Designing a nanobody against an ABM domain protein from Chloroflexota

The target is an ABM domain-containing protein from Chloroflexota, and the sequence used here may be just one domain of it. The site is a mostly helical surface with a neighboring strand, offering a mix of charged and aromatic side chains.

Target sequence: MYGTIARLRVKPGSTAKLSEELAKYPRLKIAGFVTTMLFRMDADADECYLVVAFKDKETYVANARDPKQDERYRRVRALLLADPEWHDGEIVWSERAVILPASFKVSSMG

The binder is a 119-residue nanobody, numbered sequentially along the chain and not by an antibody scheme.

Starting design: QVQLVESGGGLVQAGGSLRLSCAASGIVDSIEYMGWYRQAPGKERELVAGIELSDGSTYYADSVKGRFTISRDNAKNTVYLQMNSLKPEDTAVYYCAATLSRQSYHLYWGQGTQVTVSS

Predicted starting complex, target first:
């Protein structure tokens, strides 16, 4: 897997709109897209970190070089005070845990 | 920051040739990819040709294979698009674009250069 961790300086009050724009990405069925996460940092509510993961570097760069991605990025960029700080890299390990509903308790399984 | 400047566009008859140039300046040490894109009136911008600056790998749209060649100057951050056997359907504004290593979603664009192919 391959992806980025990006530091975002969000315009004050725009974090909800930023989340709405990013929420559109899974529905686009972009080739190789795996997941994205947006962190709002405890120390500064207008500082966010965006994590994006793709199946491999080939699909990651193909998306980055697509003019349609540039159009989507410009909508995100309009919510920021400055260009993102991108930190691209290989994801060398990833695991997803199973999350049980809070109403689903199994105290005797031990 | 990266700035890209295209040149070499113009008017040419069908069957003719043009050579486009794209010169990059600014933070050029981090450029990993440069590409040529085009946009005809009323159409979406599309990839024409691209080159990986690390290993020289090249890519072409099917509509231009065998007619267009992307190349680079080894000593400069400049790429070229040699366009041969031009057709009226190649008429468009041609844009140079670049990506930087470690930047996933930022495609840097030039201002564009007009190519017009008359029949």

Every structure here is a model, and every gain, loss or tie is a computed estimate, not a measurement.

At the start, the binder surrounds the target's R65: Y33 in CDR1 and L107 in CDR3 pack against it, E52 in CDR2 forms a salt bridge, and framework Y37 hydrogen-bonds to its backbone. The binder's Q103 and Y105 rest on target W86, while its framework also reaches target P67, K68 and D70. Each step is compared with the working design, meaning the best one so far.

Step 1. Y33W, in CDR1, likely leaves complex formation about where it was. Tryptophan packs on the target's R65 just as tyrosine does, and either flat ring is a reasonable partner for arginine. Elsewhere, binder H106 settles against target Y73, while binder R45 comes near the like-charged target R74. The starting sequence remains the working design.

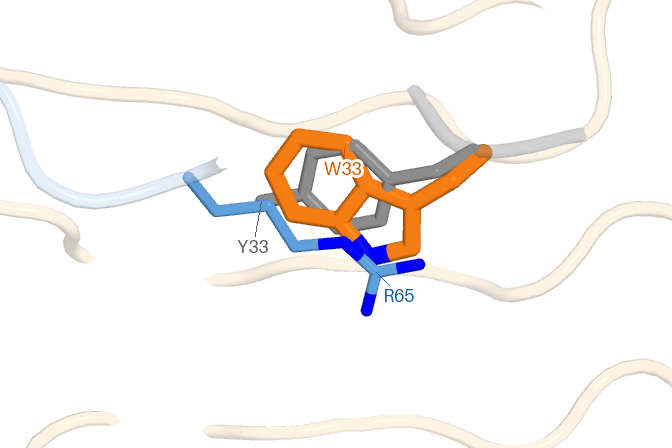
Y33W beside target R65, with the old side chain in gray, the new one in orange and target residues in blue. Throughout, dashed lines are the polar contacts of just the one model drawn; the description keeps to bonds found in a majority of the models.

Step 2. Here is the call for S104Y, in CDR3: predicted binding is down. The serine only grazes the target's Y60, A64 and D88. With tyrosine there, the model finds no reliable pose, so there are no new contacts to explain the drop. The edit is set aside.

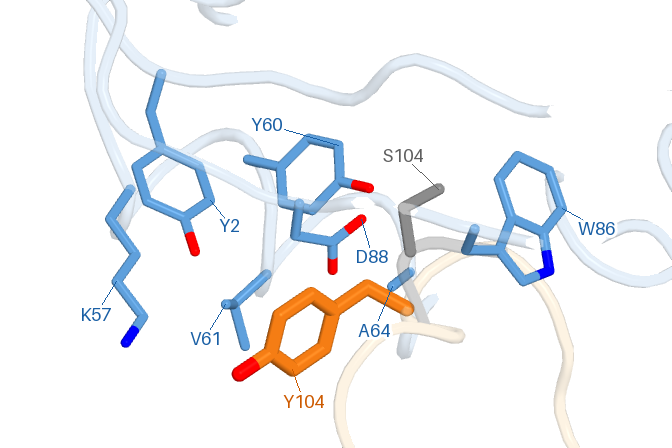
S104Y with target Y2, K57, Y60, V61, A64, W86 and D88.

Step 3. With Y33L in place, the binder is predicted to underperform the working design by a wide margin. No trustworthy pose emerges. Leucine is hydrophobic but lacks the flat face that tyrosine and tryptophan lay against the target's R65, which may be what this position needs. Y33 stays.

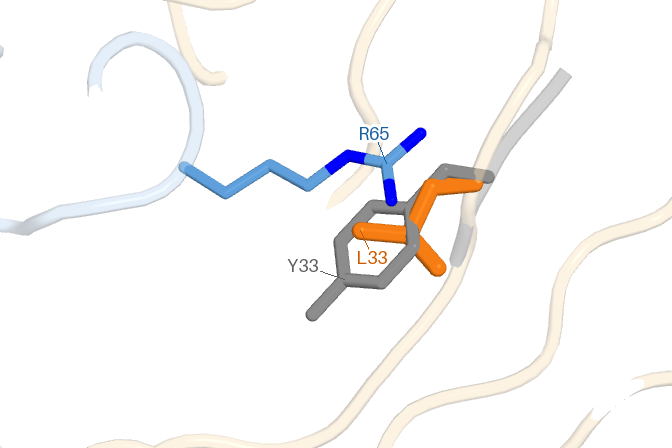
Y33L near target R65, with the variant laid onto the earlier design's pose.

Step 4. With Y105F, in CDR3, the binder is expected to bind about as tightly. Phenylalanine keeps the tyrosine's packing on target Q69 and W86 and adds Y60, A64 and Y73. Binder L107 gains a backbone hydrogen bond to target R74, but packing is lost between binder Q103, L107 and W109 and target W86, R65 and D70, respectively. The hydroxyl appears dispensable, and the working design is unchanged.

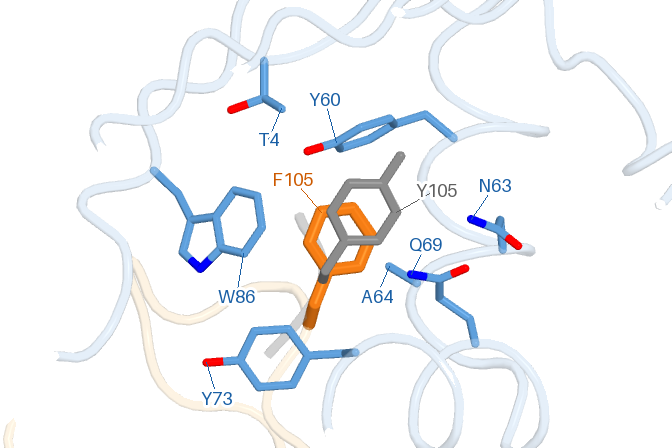
Y105F among target T4, Y60, N63, A64, Q69, Y73 and W86.

Step 5. Y33V is predicted to strongly disfavor binding to the target. As with leucine, the model cannot place the binder with confidence, and the edit is dropped. Two aromatic residues are tolerated here and two aliphatic ones are not, which suggests that the target's R65 wants a ring, probably for stacking and cation-pi attraction.

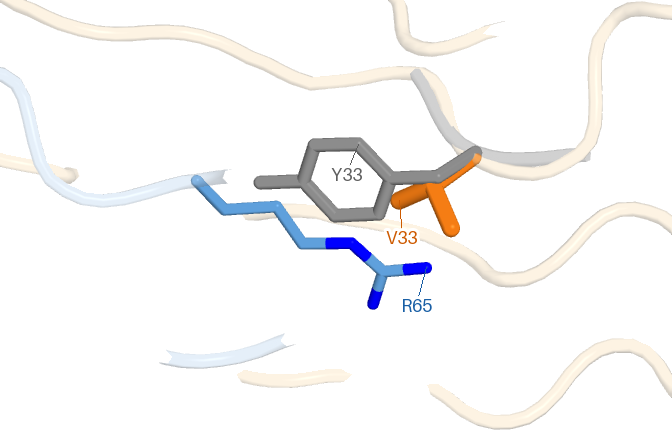
Y33V near target R65, with the variant laid onto the earlier design's pose.

Step 6. The computed verdict on Y33W, T99Q and H106Q together is beneficial. W33 keeps the packing on target R65. In CDR3, T99 hardly reaches R65, whereas Q99 packs on it and hydrogen-bonds to both it and the backbone of target V61. Binder H106 only brushes target Y73, D83 and W86, while Q106 packs on both rings and hydrogen-bonds to W86. Binder L107 moves from target R65 to A64. Since Y33W alone is neutral, the glutamines are the likelier source of the gain, though this step cannot apportion it. All three edits enter the working design.

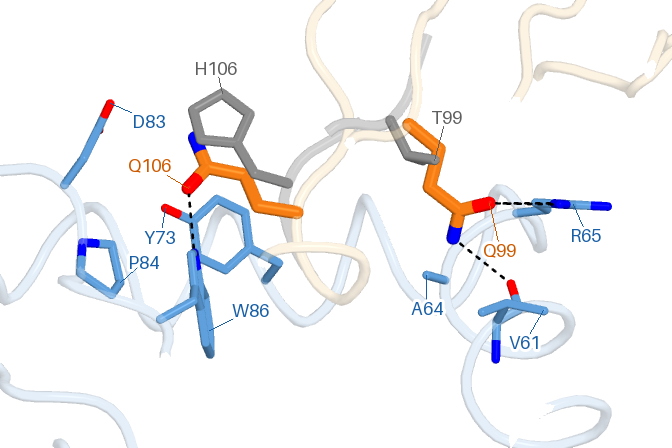
H106Q and T99Q with target V61, A64, R65, Y73, D83, P84 and W86.

Step 7. The combination of E52L, R102K and L107F likely disfavors complex formation. Leucine at binder position 52 gives up the salt bridge to target R65. K102, in CDR3, lacks the backbone-to-backbone hydrogen bond that R102 makes with target D88, and F107 packs on target R65 and D70 instead of A64. Binder S104 gains a hydrogen bond to D88, but binder Q99 and Q103 lose theirs to target V61 and D88. The salt bridge is a plausible culprit, although no edit is isolated here. None is kept.

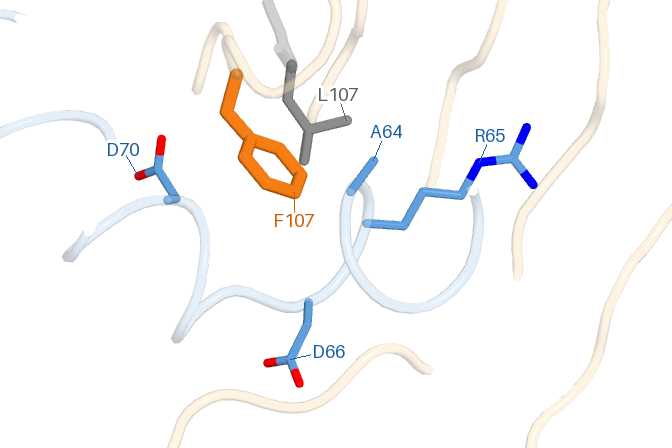
L107F with target A64, R65, D66 and D70.

Step 8. For Y105A, the call is that predicted binding is up. By now the tyrosine packs on the target's V52, Y60, Q69 and W86 and hydrogen-bonds to Q69, yet alanine keeps only the W86 contact. Meanwhile, the neighboring binder residue Q106 gains a hydrogen bond to target D83. Perhaps a small side chain lets the loop seat better, as the lost contacts alone would suggest the opposite result. A105 joins the working design.

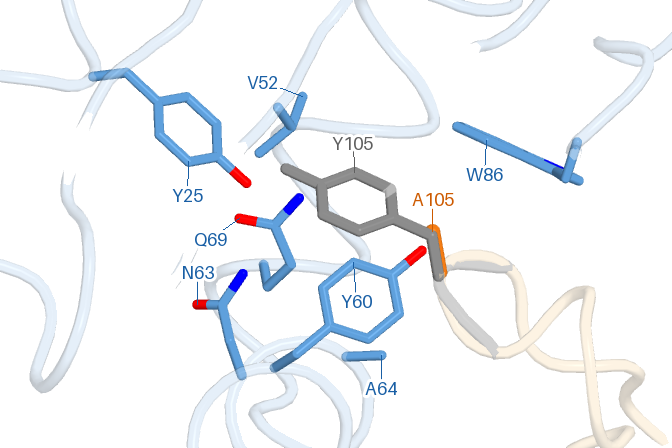
Y105A with target Y25, V52, Y60, N63, A64, Q69 and W86.

Step 9. Carrying Q106Y, the binder falls short of the working design in the prediction. Glutamine hydrogen-bonds to the target's Y73, D83 and W86. Tyrosine still packs on the two rings but makes none of those bonds, and new packing between binder Q99 and target V61 apparently does not compensate. Q106 stays.

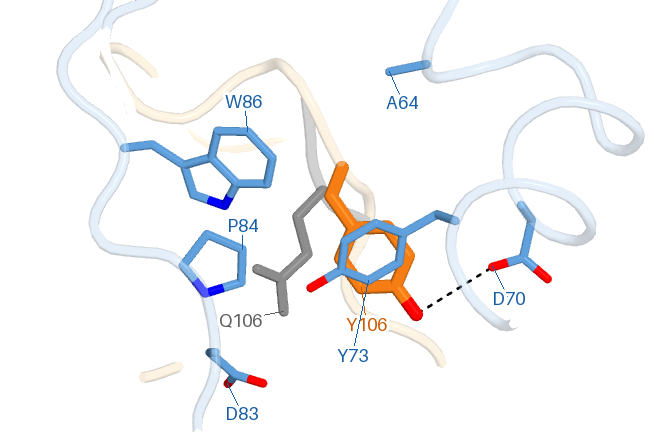
Q106Y with target A64, D70, Y73, D83, P84 and W86.

Step 10. With S104Y, tried again on the current working design, the binder is expected to bind more tightly. Serine offers only a backbone hydrogen bond to target D88. Tyrosine keeps it, packs on target Y2, K57, Y60 and V61, and hydrogen-bonds to K57, a good use of a ring with a polar tip. Binder Q106 also gains packing on target D83. The same edit is unfavorable in step 2, so context matters. Removing the adjacent tyrosine at 105 may have made room, but three other positions have changed as well. Y104 is carried forward.

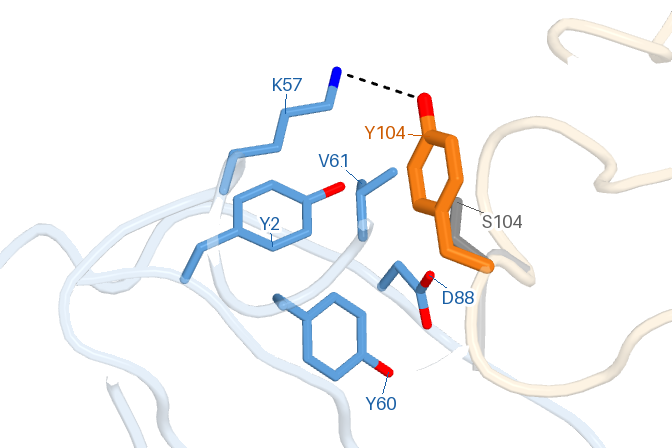
S104Y with target Y2, K57, Y60, V61 and D88.

Step 11. Q106F is predicted to weigh heavily against binding. Phenylalanine packs on the target's Y73 and W86, but loses all of the glutamine's hydrogen bonds and its packing on target D83. Together with Q106Y, this suggests that the spot needs polar partners despite its aromatic walls. The edit is discarded.

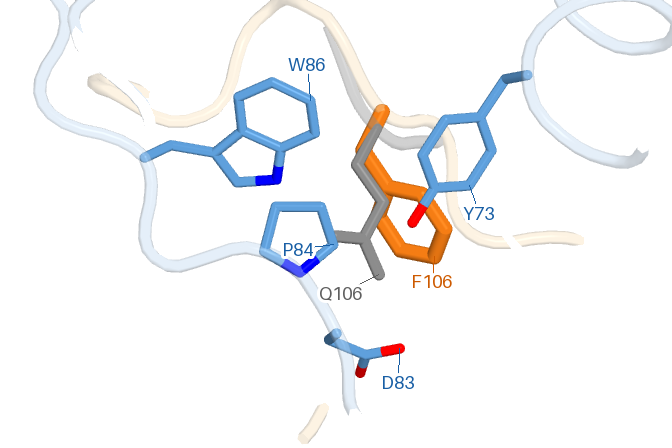
Q106F with target Y73, D83, P84 and W86.

Step 12. The modelled verdict on Q106E is strongly detrimental. Glutamate has nearly the shape of glutamine, but it cannot donate a hydrogen bond and would bring a negative charge toward the target's D83. The pose shifts, leaving E106 packed on target Y73 and salt-bridged to R74. Binder Q99 trades the backbone of target V61 for that of A64, and binder Q103 loses its hold on target W86 and D88. The working design keeps Q106.

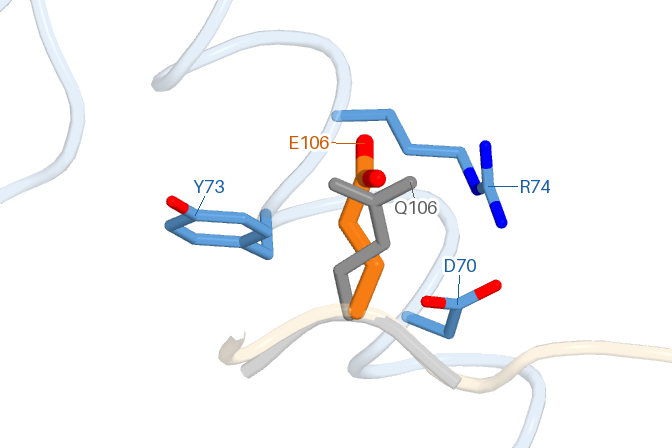
Q106E with target D70, Y73 and R74, with the old binder laid onto the new pose.

Step 13. Q99R likely disfavors complex formation, and by a lot. Glutamine hydrogen-bonds to the target's R65 and V61 backbone, whereas arginine packs on target A64 and forms a salt bridge with D88. Binder Q103 loses its backbone bond to D88, and binder Y104 loses its packing on target Y2 and its bond to K57, picking up T4, F54 and N63. A longer, positive side chain probably sits poorly beside R65 and disturbs the loop. Q99 stays.

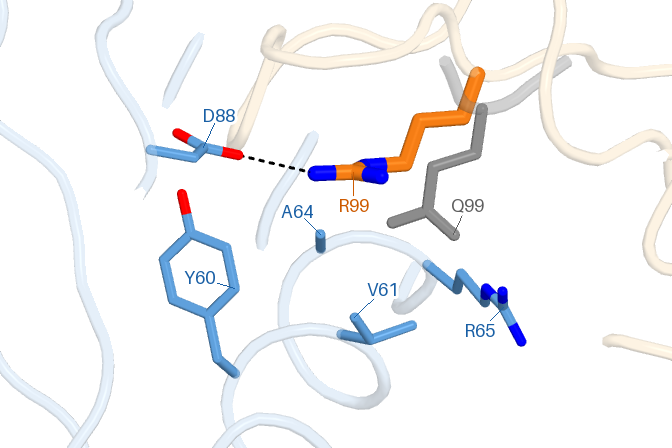
Q99R with target Y60, V61, A64, R65 and D88.

Step 14. The call on E52H, in CDR2, is that predicted binding is down. Glutamate forms a salt bridge with the target's R65, while histidine makes only glancing contact. This single edit supports the suspicion from step 7 that the negative charge matters, and E52 is retained.

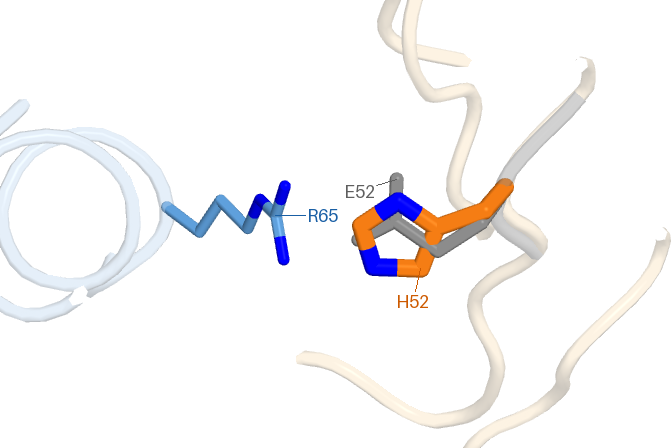
E52H beside target R65.

Step 15. With R102Y, Q103R and A105L in place, the binder is predicted to trail the working design badly. Position 102 stays at the fringe of target W86 and D88, and R103 keeps the glutamine's packing on W86 and backbone bond to D88. L105 adds packing on target Y60, and binder R45 gains target P67. These contacts do not explain the drop. Renewed bulk at 105 is one possibility, but the edits are not separated, and none is kept.

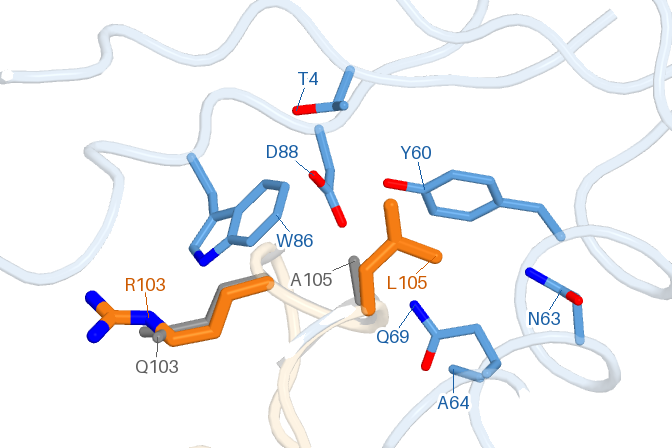
A105L and Q103R with target T4, Y60, N63, A64, Q69, W86 and D88.

Step 16. With Y104D, the binder is expected to bind far less tightly. The tyrosine's contacts with target Y2, K57, Y60, V61 and D88 all disappear, and aspartate merely skims target W86. The pose shifts, and binder Q99, Q103 and Q106 lose hydrogen bonds to target V61, D88 and Y73, respectively. A short acid presumably cannot cover this patch and may be repelled by D88. Y104 stays.

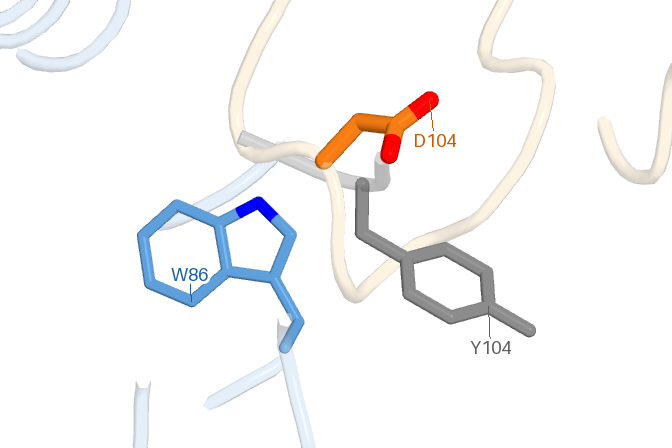
Y104D near target W86, with the old binder laid onto the new pose.

The best design overall is the one from step 10, carrying Y33W, T99Q, S104Y, Y105A and H106Q. It is predicted to bind far better than the start, with a confidently modelled interface.

Final design: QVQLVESGGGLVQAGGSLRLSCAASGIVDSIEWMGWYRQAPGKERELVAGIELSDGSTYYADSVKGRFTISRDNAKNTVYLQMNSLKPEDTAVYYCAAQLSRQYAQLYWGQGTQVTVSS

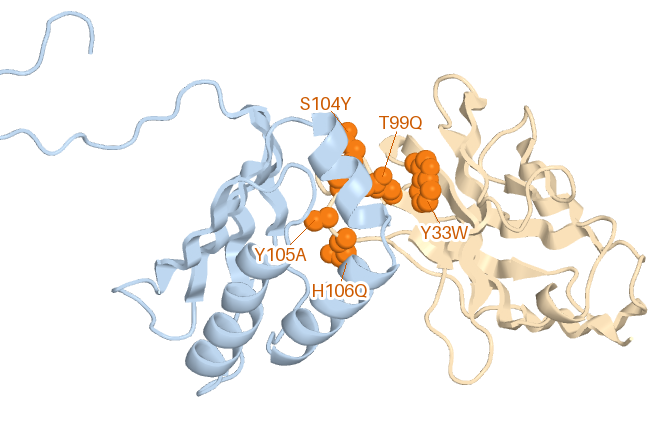
The final complex, with the target in pale blue, the binder in pale orange and side chains that differ from the start as orange spheres.

Around the target's R65, the predictions favor a binder with tyrosine or tryptophan at 33, glutamate at 52 and glutamine at 99. They favor glutamine at binder 106, bonding to target Y73, D83 and W86, and alanine at 105. In that setting, they favor tyrosine at 104 to cover target Y2, K57, Y60 and V61. The binder's Y37, Q103, L107 and W109 complete the modelled interface, though none is tested alone.

The predictions disfavor leucine or valine at binder 33, losing the acid at 52, arginine at 99, aspartate at 104, and an aromatic residue or glutamate at 106. They also caution against trading a well-placed neutral hydrogen-bonding group for a new salt bridge, which fares poorly at both 99 and 106.